The target is a STAS domain-containing protein from Taibaiella.

Target sequence: MEFKIDTKPTYTVITPETGALSANLAEEIRQKIAELTITGSHNFIVNLHNCSDMEIAAGNQLIELHQSLYNQDSSLVFTEVPECVLQTMKQQQFHLSLNLTPSMQEAVDIISMEVLERDLFKEL

Starting nanobody, numbered sequentially along the chain: QVQLQESGGGLVQPGGSLRLSCAASGSLSNLSLTGWYRQPPGKQREWVATILRLGFLAYADSVKGRFAISRDNAKNTVYLQMNDLKPEDTAVYYCNARRGGISSWGQGTQVTVSS

Folding the sequences together gives this model.
Amino acid sequence: MEFKIDTKPTYTVITPETGALSANLAEEIRQKIAELTITGSHNFIVNLHNCSDMEIAAGNQLIELHQSLYNQDSSLVFTEVPECVLQTMKQQQFHLSLNLTPSMQEAVDIISMEVLERDLFKEL
Amino acid sequence: QVQLQESGGGLVQPGGSLRLSCAASGSLSNLSLTGWYRQPPGKQREWVATILRLGFLAYADSVKGRFAISRDNAKNTVYLQMNDLKPEDTAVYYCNARRGGISSWGQGTQVTVSS
Repeated sequence: MEFKIDTKPTYTVITPETGALSANLAEEIRQKIAELTITGSHNFIVNLHNCSDMEIAAGNQLIELHQSLYNQDSSLVFTEVPECVLQTMKQQQFHLSLNLTPSMQEAVDIISMEVLERDLFKEL
Repeated sequence: QVQLQESGGGLVQPGGSLRLSCAASGSLSNLSLTGWYRQPPGKQREWVATILRLGFLAYADSVKGRFAISRDNAKNTVYLQMNDLKPEDTAVYYCNARRGGISSWGQGTQVTVSS
């Protein structure tokens, strides 16, 4: 799976270029995030606008990824989720265990606030 | 899971004021961020204001100096004081609280600024 990667000072945007949100794609996203973490990225936006549908197994994998990142003071936000994927996420209640935002701007705002809070916490 | 309920919306003339309240059901002790978002008619939801767990405040540029966010921990309530309201402030206002990296959202309260 090809990814568009856009690295900003405080977050990295990962955009799958095409395909279903499958268990395989979820694993590739995990691997890409692991690579980016090694090079210093800690906060991630996954833009799903090119995804066509979703496998249920992918949802559980993404939830595990979310929990792992937040346990390491890292952020993960999904945005621009196509309606068909969003409906599957809601039916399976994955939206209760993931950060889903309707827009890139909201995703950036969420990450900015989490980074600010973590930075303030570190002054202790 | 935190349950959130907004109140205080309504119809107001330009230049007027409203205070929105967001009552949390359940414990607030683990909330890290609380805040307000709004969705204007036909537009994307946008961030308005946030209180960080340590009490620092952040505001969107469009509302700085007119809106004030606050929290009463004894009442488990977050407030948004909105002054000098403009037609552009017309939106459904949503309360947001975060715990463990996950957002909880209220159902929203309508604010309409119209002459």

Every structure and every verdict on binding here comes from computation, not from experiment.

## Candidate 1: positions 100 and 102

G100R + I102V, both in CDR3, is predicted to be advantageous. Glycine only grazes target H66, whereas arginine makes a backbone hydrogen bond to it and another hydrogen bond to target N71. The shorter valine keeps target S97 but gives up target H66 and L98. The new polar contacts may explain the gain, though neither swap is tested alone. Both carry forward in the new incumbent, the best design so far.

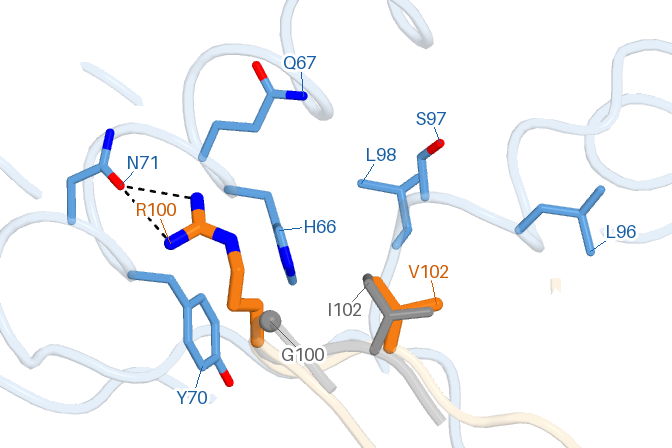
G100R + I102V near target H66, N71 and S97, with old side chains in gray, new ones in orange and target residues in blue. These views use one predicted model apiece and draw its polar contacts as dashes; some don't hold up in repeat predictions, and the text doesn't count them.

## Candidate 2: position 98

With R98K, predicted affinity falls sharply. In the incumbent, this CDR3 arginine hydrogen-bonds to target N99, rests against I110 and forms a salt bridge with E114. Lysine keeps the charge, yet no reliable binding pose emerges. The site probably needs arginine's reach and its broad guanidinium group, which can serve several partners at once.

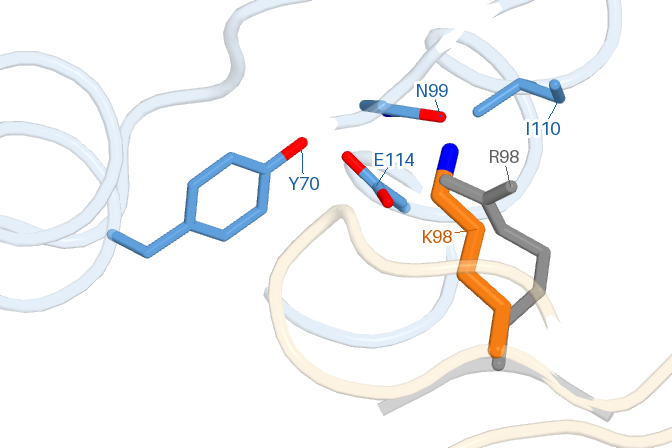
R98K, overlaid on the incumbent's pose, beside target N99, I110 and E114.

## Candidate 3: positions 52, 53, 98 and 100

L52Y + R53K + R98F + R100L underperforms badly in silico. In the incumbent's CDR2, L52 lies against target L116, E117 and L120, and R53 against F121. The candidate alters both and replaces the hydrogen-bonding arginines of CDR3 with hydrophobic residues. Its placement is uncertain, so blame cannot be apportioned, although losing R98 could be enough.

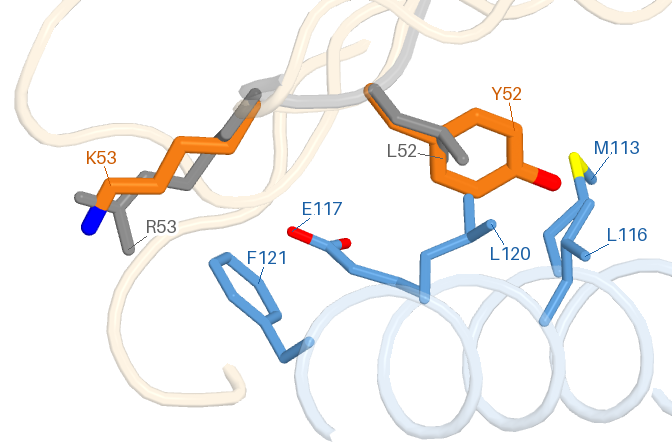
L52Y and R53K, overlaid on the incumbent's pose, near target L116, E117, L120 and F121.

## Candidate 4: position 32

S32R, in CDR1, is predicted to bind much worse. Serine only brushes target E117, and arginine turns that into a salt bridge. Meanwhile, binder R98 loses its contact with target I110, and binder R100 its hydrogen bond to target N71. Accommodating the long side chain may shift the nanobody at CDR3's expense, so an attractive charge pair must be judged across the whole interface.

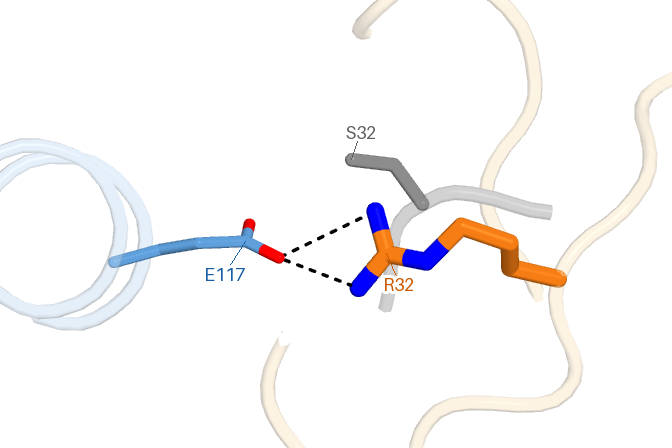
S32R and target E117, with the incumbent overlaid on the new pose.

## Candidate 5: positions 98 and 100

R98G + R100G is predicted to be severely damaging. Glycine has no side chain to replace R98's links to target N99, I110 and E114, and it may also loosen the loop. The model cannot settle on a complex. Since the starting design binds in silico with G100, position 98 is the likelier cause.

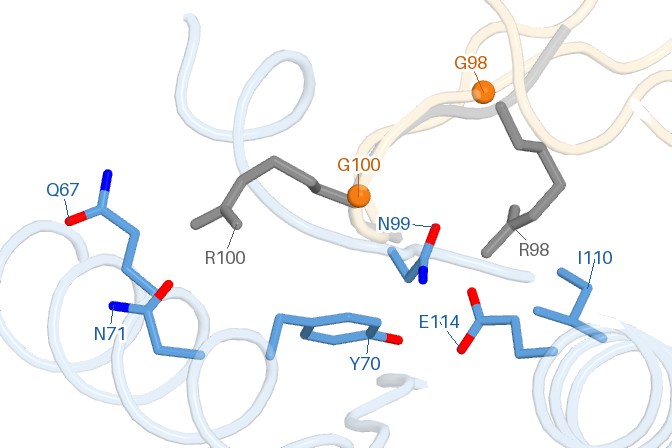
R98G + R100G with target Y70, N71, N99, I110 and E114.

## Candidate 6: positions 33, 52, 98 and 100

Predicted affinity drops steeply for L33Y + L52F + R98K + R100S. Aromatic rings replace the leucines that meet the target helix around M113 and E117, while serine shortens the residue that reaches target N71. No dependable pose results. R98K does that by itself, so this candidate says little about the other swaps.

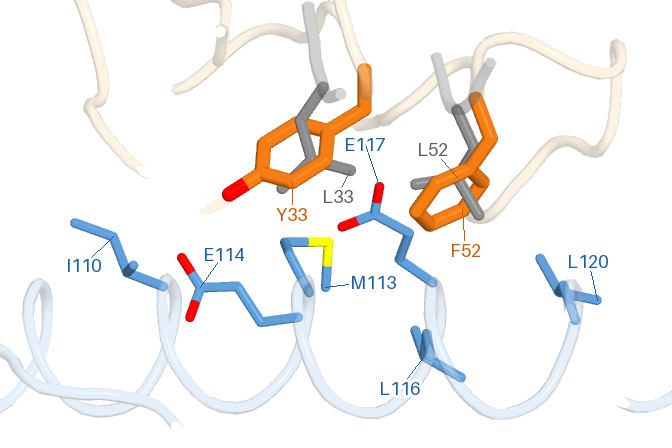
L33Y and L52F beside target M113, L116, E117 and L120.

## Candidate 7: positions 32 and 101

S32H + G101I underperforms the incumbent by a wide margin in silico. Histidine adds bulk near target E117, and isoleucine replaces the CDR3 glycine whose backbone hydrogen-bonds to target N99. A branched side chain might obstruct that close approach, but with an unresolved pose and simultaneous swaps, the cause stays open.

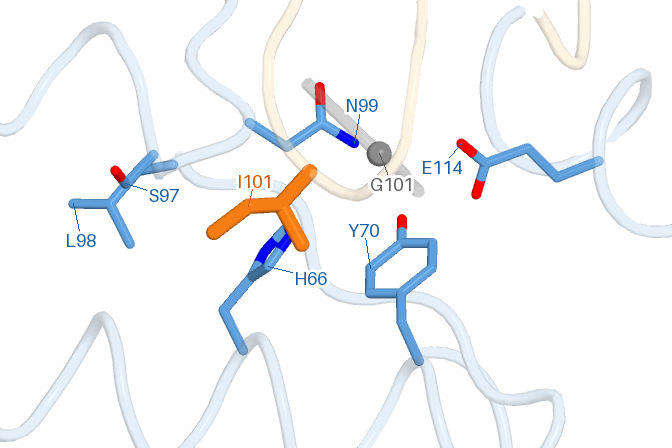
G101I, overlaid on the incumbent's pose, near target S97, L98 and N99.

## Candidate 8: position 101

G101Y alone is predicted to be highly damaging. The incumbent's hydrogen bond to target N99 uses the backbone, which tyrosine also has, yet the candidate finds no credible pose. Glycine probably matters because it takes up little room and allows backbone angles that other residues resist.

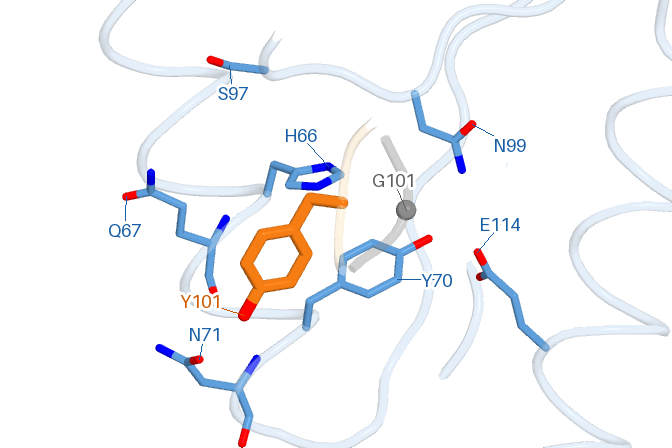
G101Y, overlaid on the incumbent's pose, near target H66, Y70 and N99.

## Candidate 9: positions 32, 50, 98 and 100

S32R + T50W + R98W + R100V is expected to bind far worse. The small CDR2 threonine against target M113 becomes a bulky tryptophan, and neither new CDR3 residue can form a salt bridge with target E114. The complex is too uncertain to interpret. With S32R already costly alone and R98 gone, T50W cannot be judged separately.

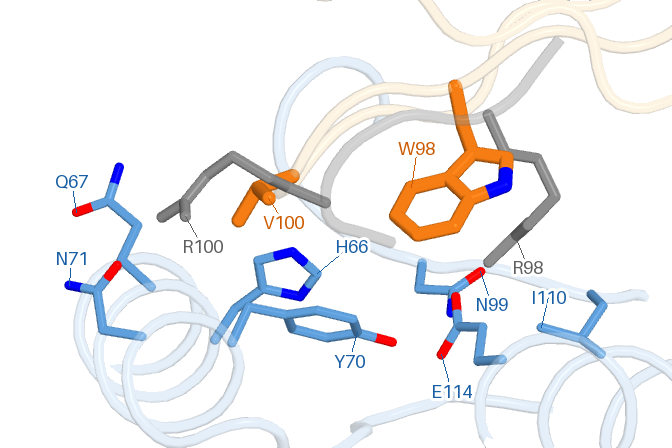
R98W and R100V, overlaid on the incumbent's pose, near target N71, N99, I110 and E114.

## Candidate 10: positions 33, 52, 56 and 101

For L33G + L52Y + F56L + G101L, predicted affinity falls heavily. The swaps remove the side chain covering target M113 and E117, reshape the CDR2 surface against target L120, and add bulk at the glycine bonded to target N99. Both CDR3 arginines remain, but no trustworthy pose appears, suggesting that they cannot hold the interface unaided.

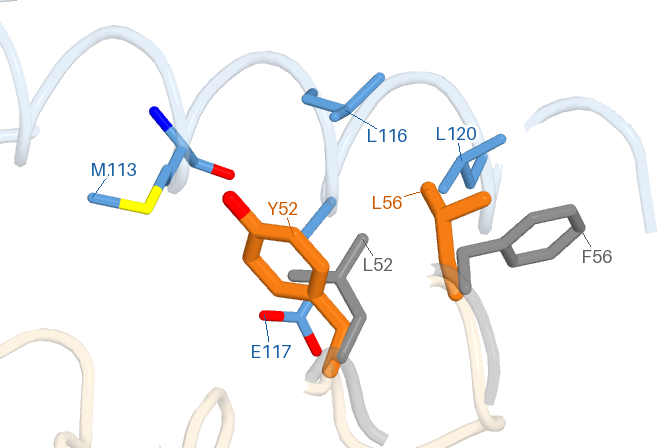
L52Y and F56L, overlaid on the incumbent's pose, beside target L116, E117 and L120.

## Candidate 11: positions 33 and 98

L33Y + R98L is predicted to bind much worse. Tyrosine keeps target M113 but loses E117. Leucine still touches target E114, but cannot pair with its charge, and the contacts with target N99 and I110 disappear. Binder S103 gains a hydrogen bond to target N99, and binder W105 meets target E106, but these apparently do not compensate.

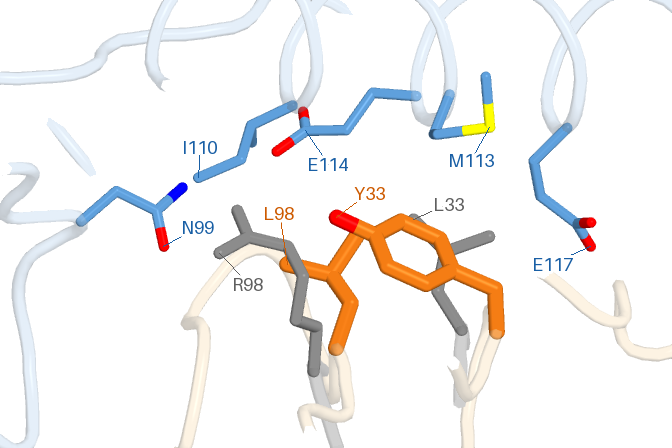
L33Y + R98L with target N99, I110, M113, E114 and E117.

## Candidate 12: positions 33, 98, 101 and 102

L33H + R98S + G101Q + V102F is predicted to be strongly damaging. A polar ring replaces the leucine on target M113, serine is too short to match R98's reach, and larger residues occupy the loop beside target S97 and N99. The binding mode is left undetermined, as it is when either R98 or G101 is changed alone.

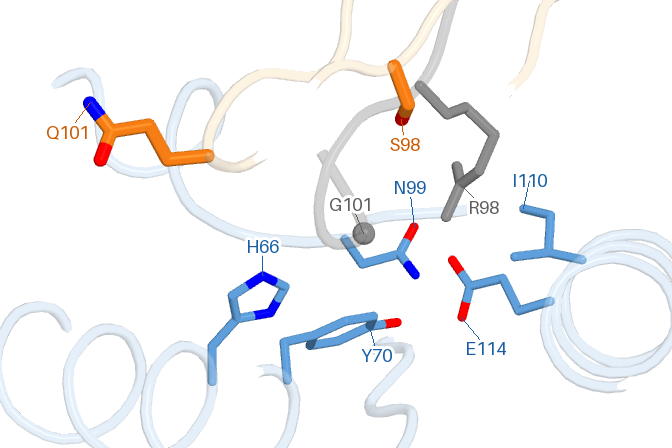
R98S and G101Q, overlaid on the incumbent's pose, near target N99, I110 and E114.

## Candidate 13: position 58

A58I outperforms the incumbent in silico. Alanine at this CDR2 position has no consistent contact with the target, while isoleucine reaches target M113 and L116. The larger side chain probably buries more of this hydrophobic helix face without sacrificing an existing interaction. It joins G100R + I102V in the new incumbent.

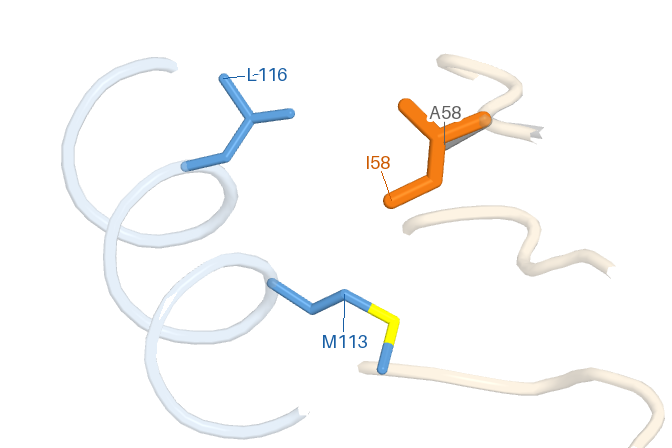
A58I beside target M113 and L116.

## Candidate 14: position 52

L52F lowers predicted affinity sharply. Leucine contacts target L116 and E117, while phenylalanine trades L116 for M113. Binder L33 loses its own hold on target M113, and binder G101 loses its backbone hydrogen bond to target N99. In these surroundings, the ring may compete with L33 and unsettle CDR3.

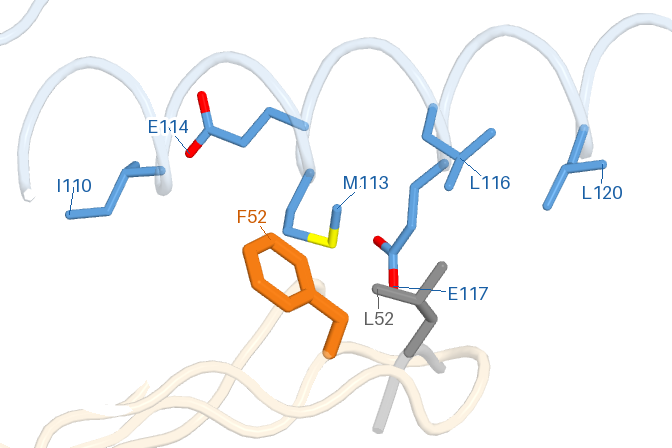
L52F near target M113, L116, E117 and L120.

## Candidate 15: position 52

L52I is predicted to be tolerated, leaving binding about level. Isoleucine keeps target L116 and E117 and adds L120, while binder R100 gains target Y70. However, binder R53 loses a backbone hydrogen bond to target E117, and binder L54 slips off target L120. The changes seem to cancel, and the incumbent stays.

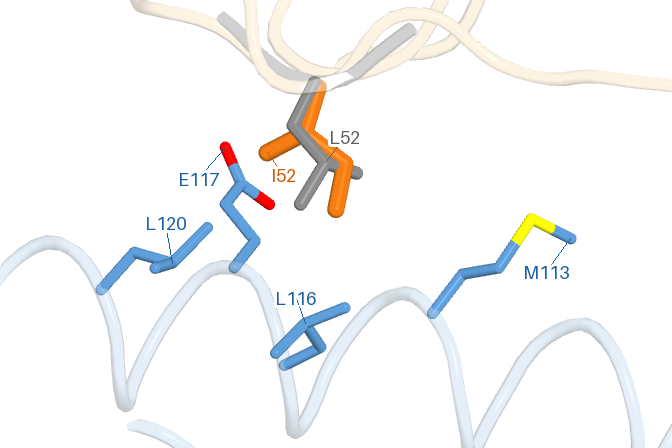
L52I against target L116, E117 and L120.

## Candidate 16: positions 33, 52, 53 and 54

With L33M + L52F + R53I + L54I, predicted affinity rises. M33 keeps target M113 and trades E114 for E117, and F52 now spans target M113, L116, E117 and L120. I53 keeps target F121 but loses the backbone hydrogen bond to E117, while I54 keeps target L120 and F121 but releases L124. Binder R100 also gains target Y70.

Since L52F alone is predicted to be damaging, its effect appears to depend on its neighbors. Flexible methionine may make room for the ring, but no variant isolates that effect. The swaps carry forward together.

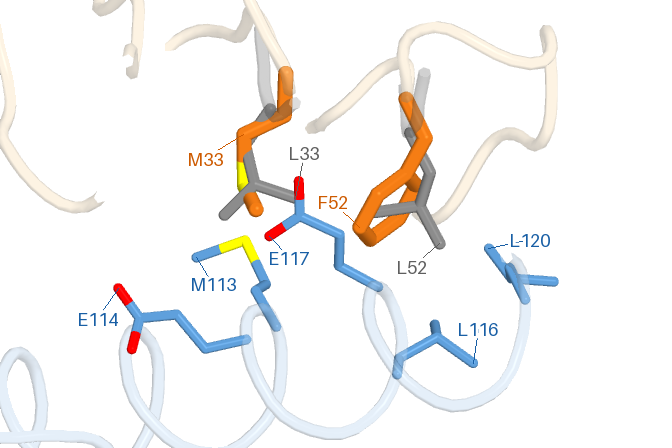
L33M and L52F beside target M113, E114, L116, E117 and L120.

## The resulting design

Candidate 16 is the best overall, with a confidently modelled interface and far better predicted binding than the start. It carries L33M + L52F + R53I + L54I + A58I + G100R + I102V.

Final sequence: QVQLQESGGGLVQPGGSLRLSCAASGSLSNLSMTGWYRQPPGKQREWVATIFIIGFLIYADSVKGRFAISRDNAKNTVYLQMNDLKPEDTAVYYCNARRRGVSSWGQGTQVTVSS

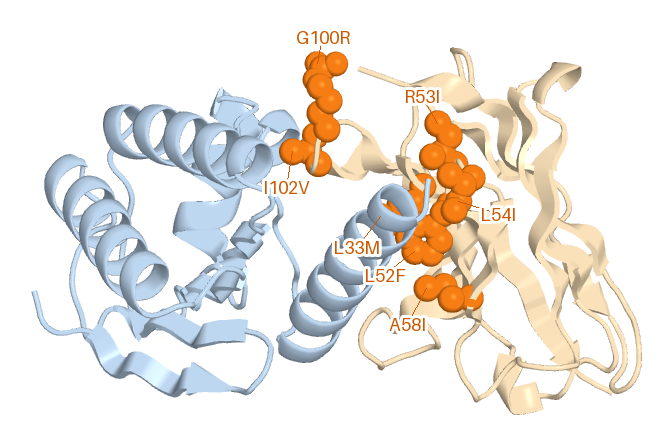
The final complex, with the target in pale blue, the binder in pale orange and side chains that differ from the start as orange spheres.

## What the predictions favor

The predictions favor hydrophobic coverage of the target helix bearing M113, L116, L120 and F121. Binder M33, F52, I53, I54, F56 and I58 supply it, along with W47 and T50. Isoleucine at 58 helps on its own, whereas phenylalanine at 52 is favored only together with nearby swaps.

Polar contacts flank this patch. Binder R98 links target N99, I110 and E114, and even lysine is a poor substitute. Binder G101 offers its backbone to target N99, and the small S32 hydrogen-bonds to target E117. Framework Y37 and R45 meet target E106, the latter through a salt bridge, though neither is varied. R100 and V102, favored as a pair, end up against target Y70 and S97 respectively.

The predictions argue against replacing R98, adding bulk at 101 or placing arginine at 32, and against any new contact that comes at the cost of CDR3's hold on the target.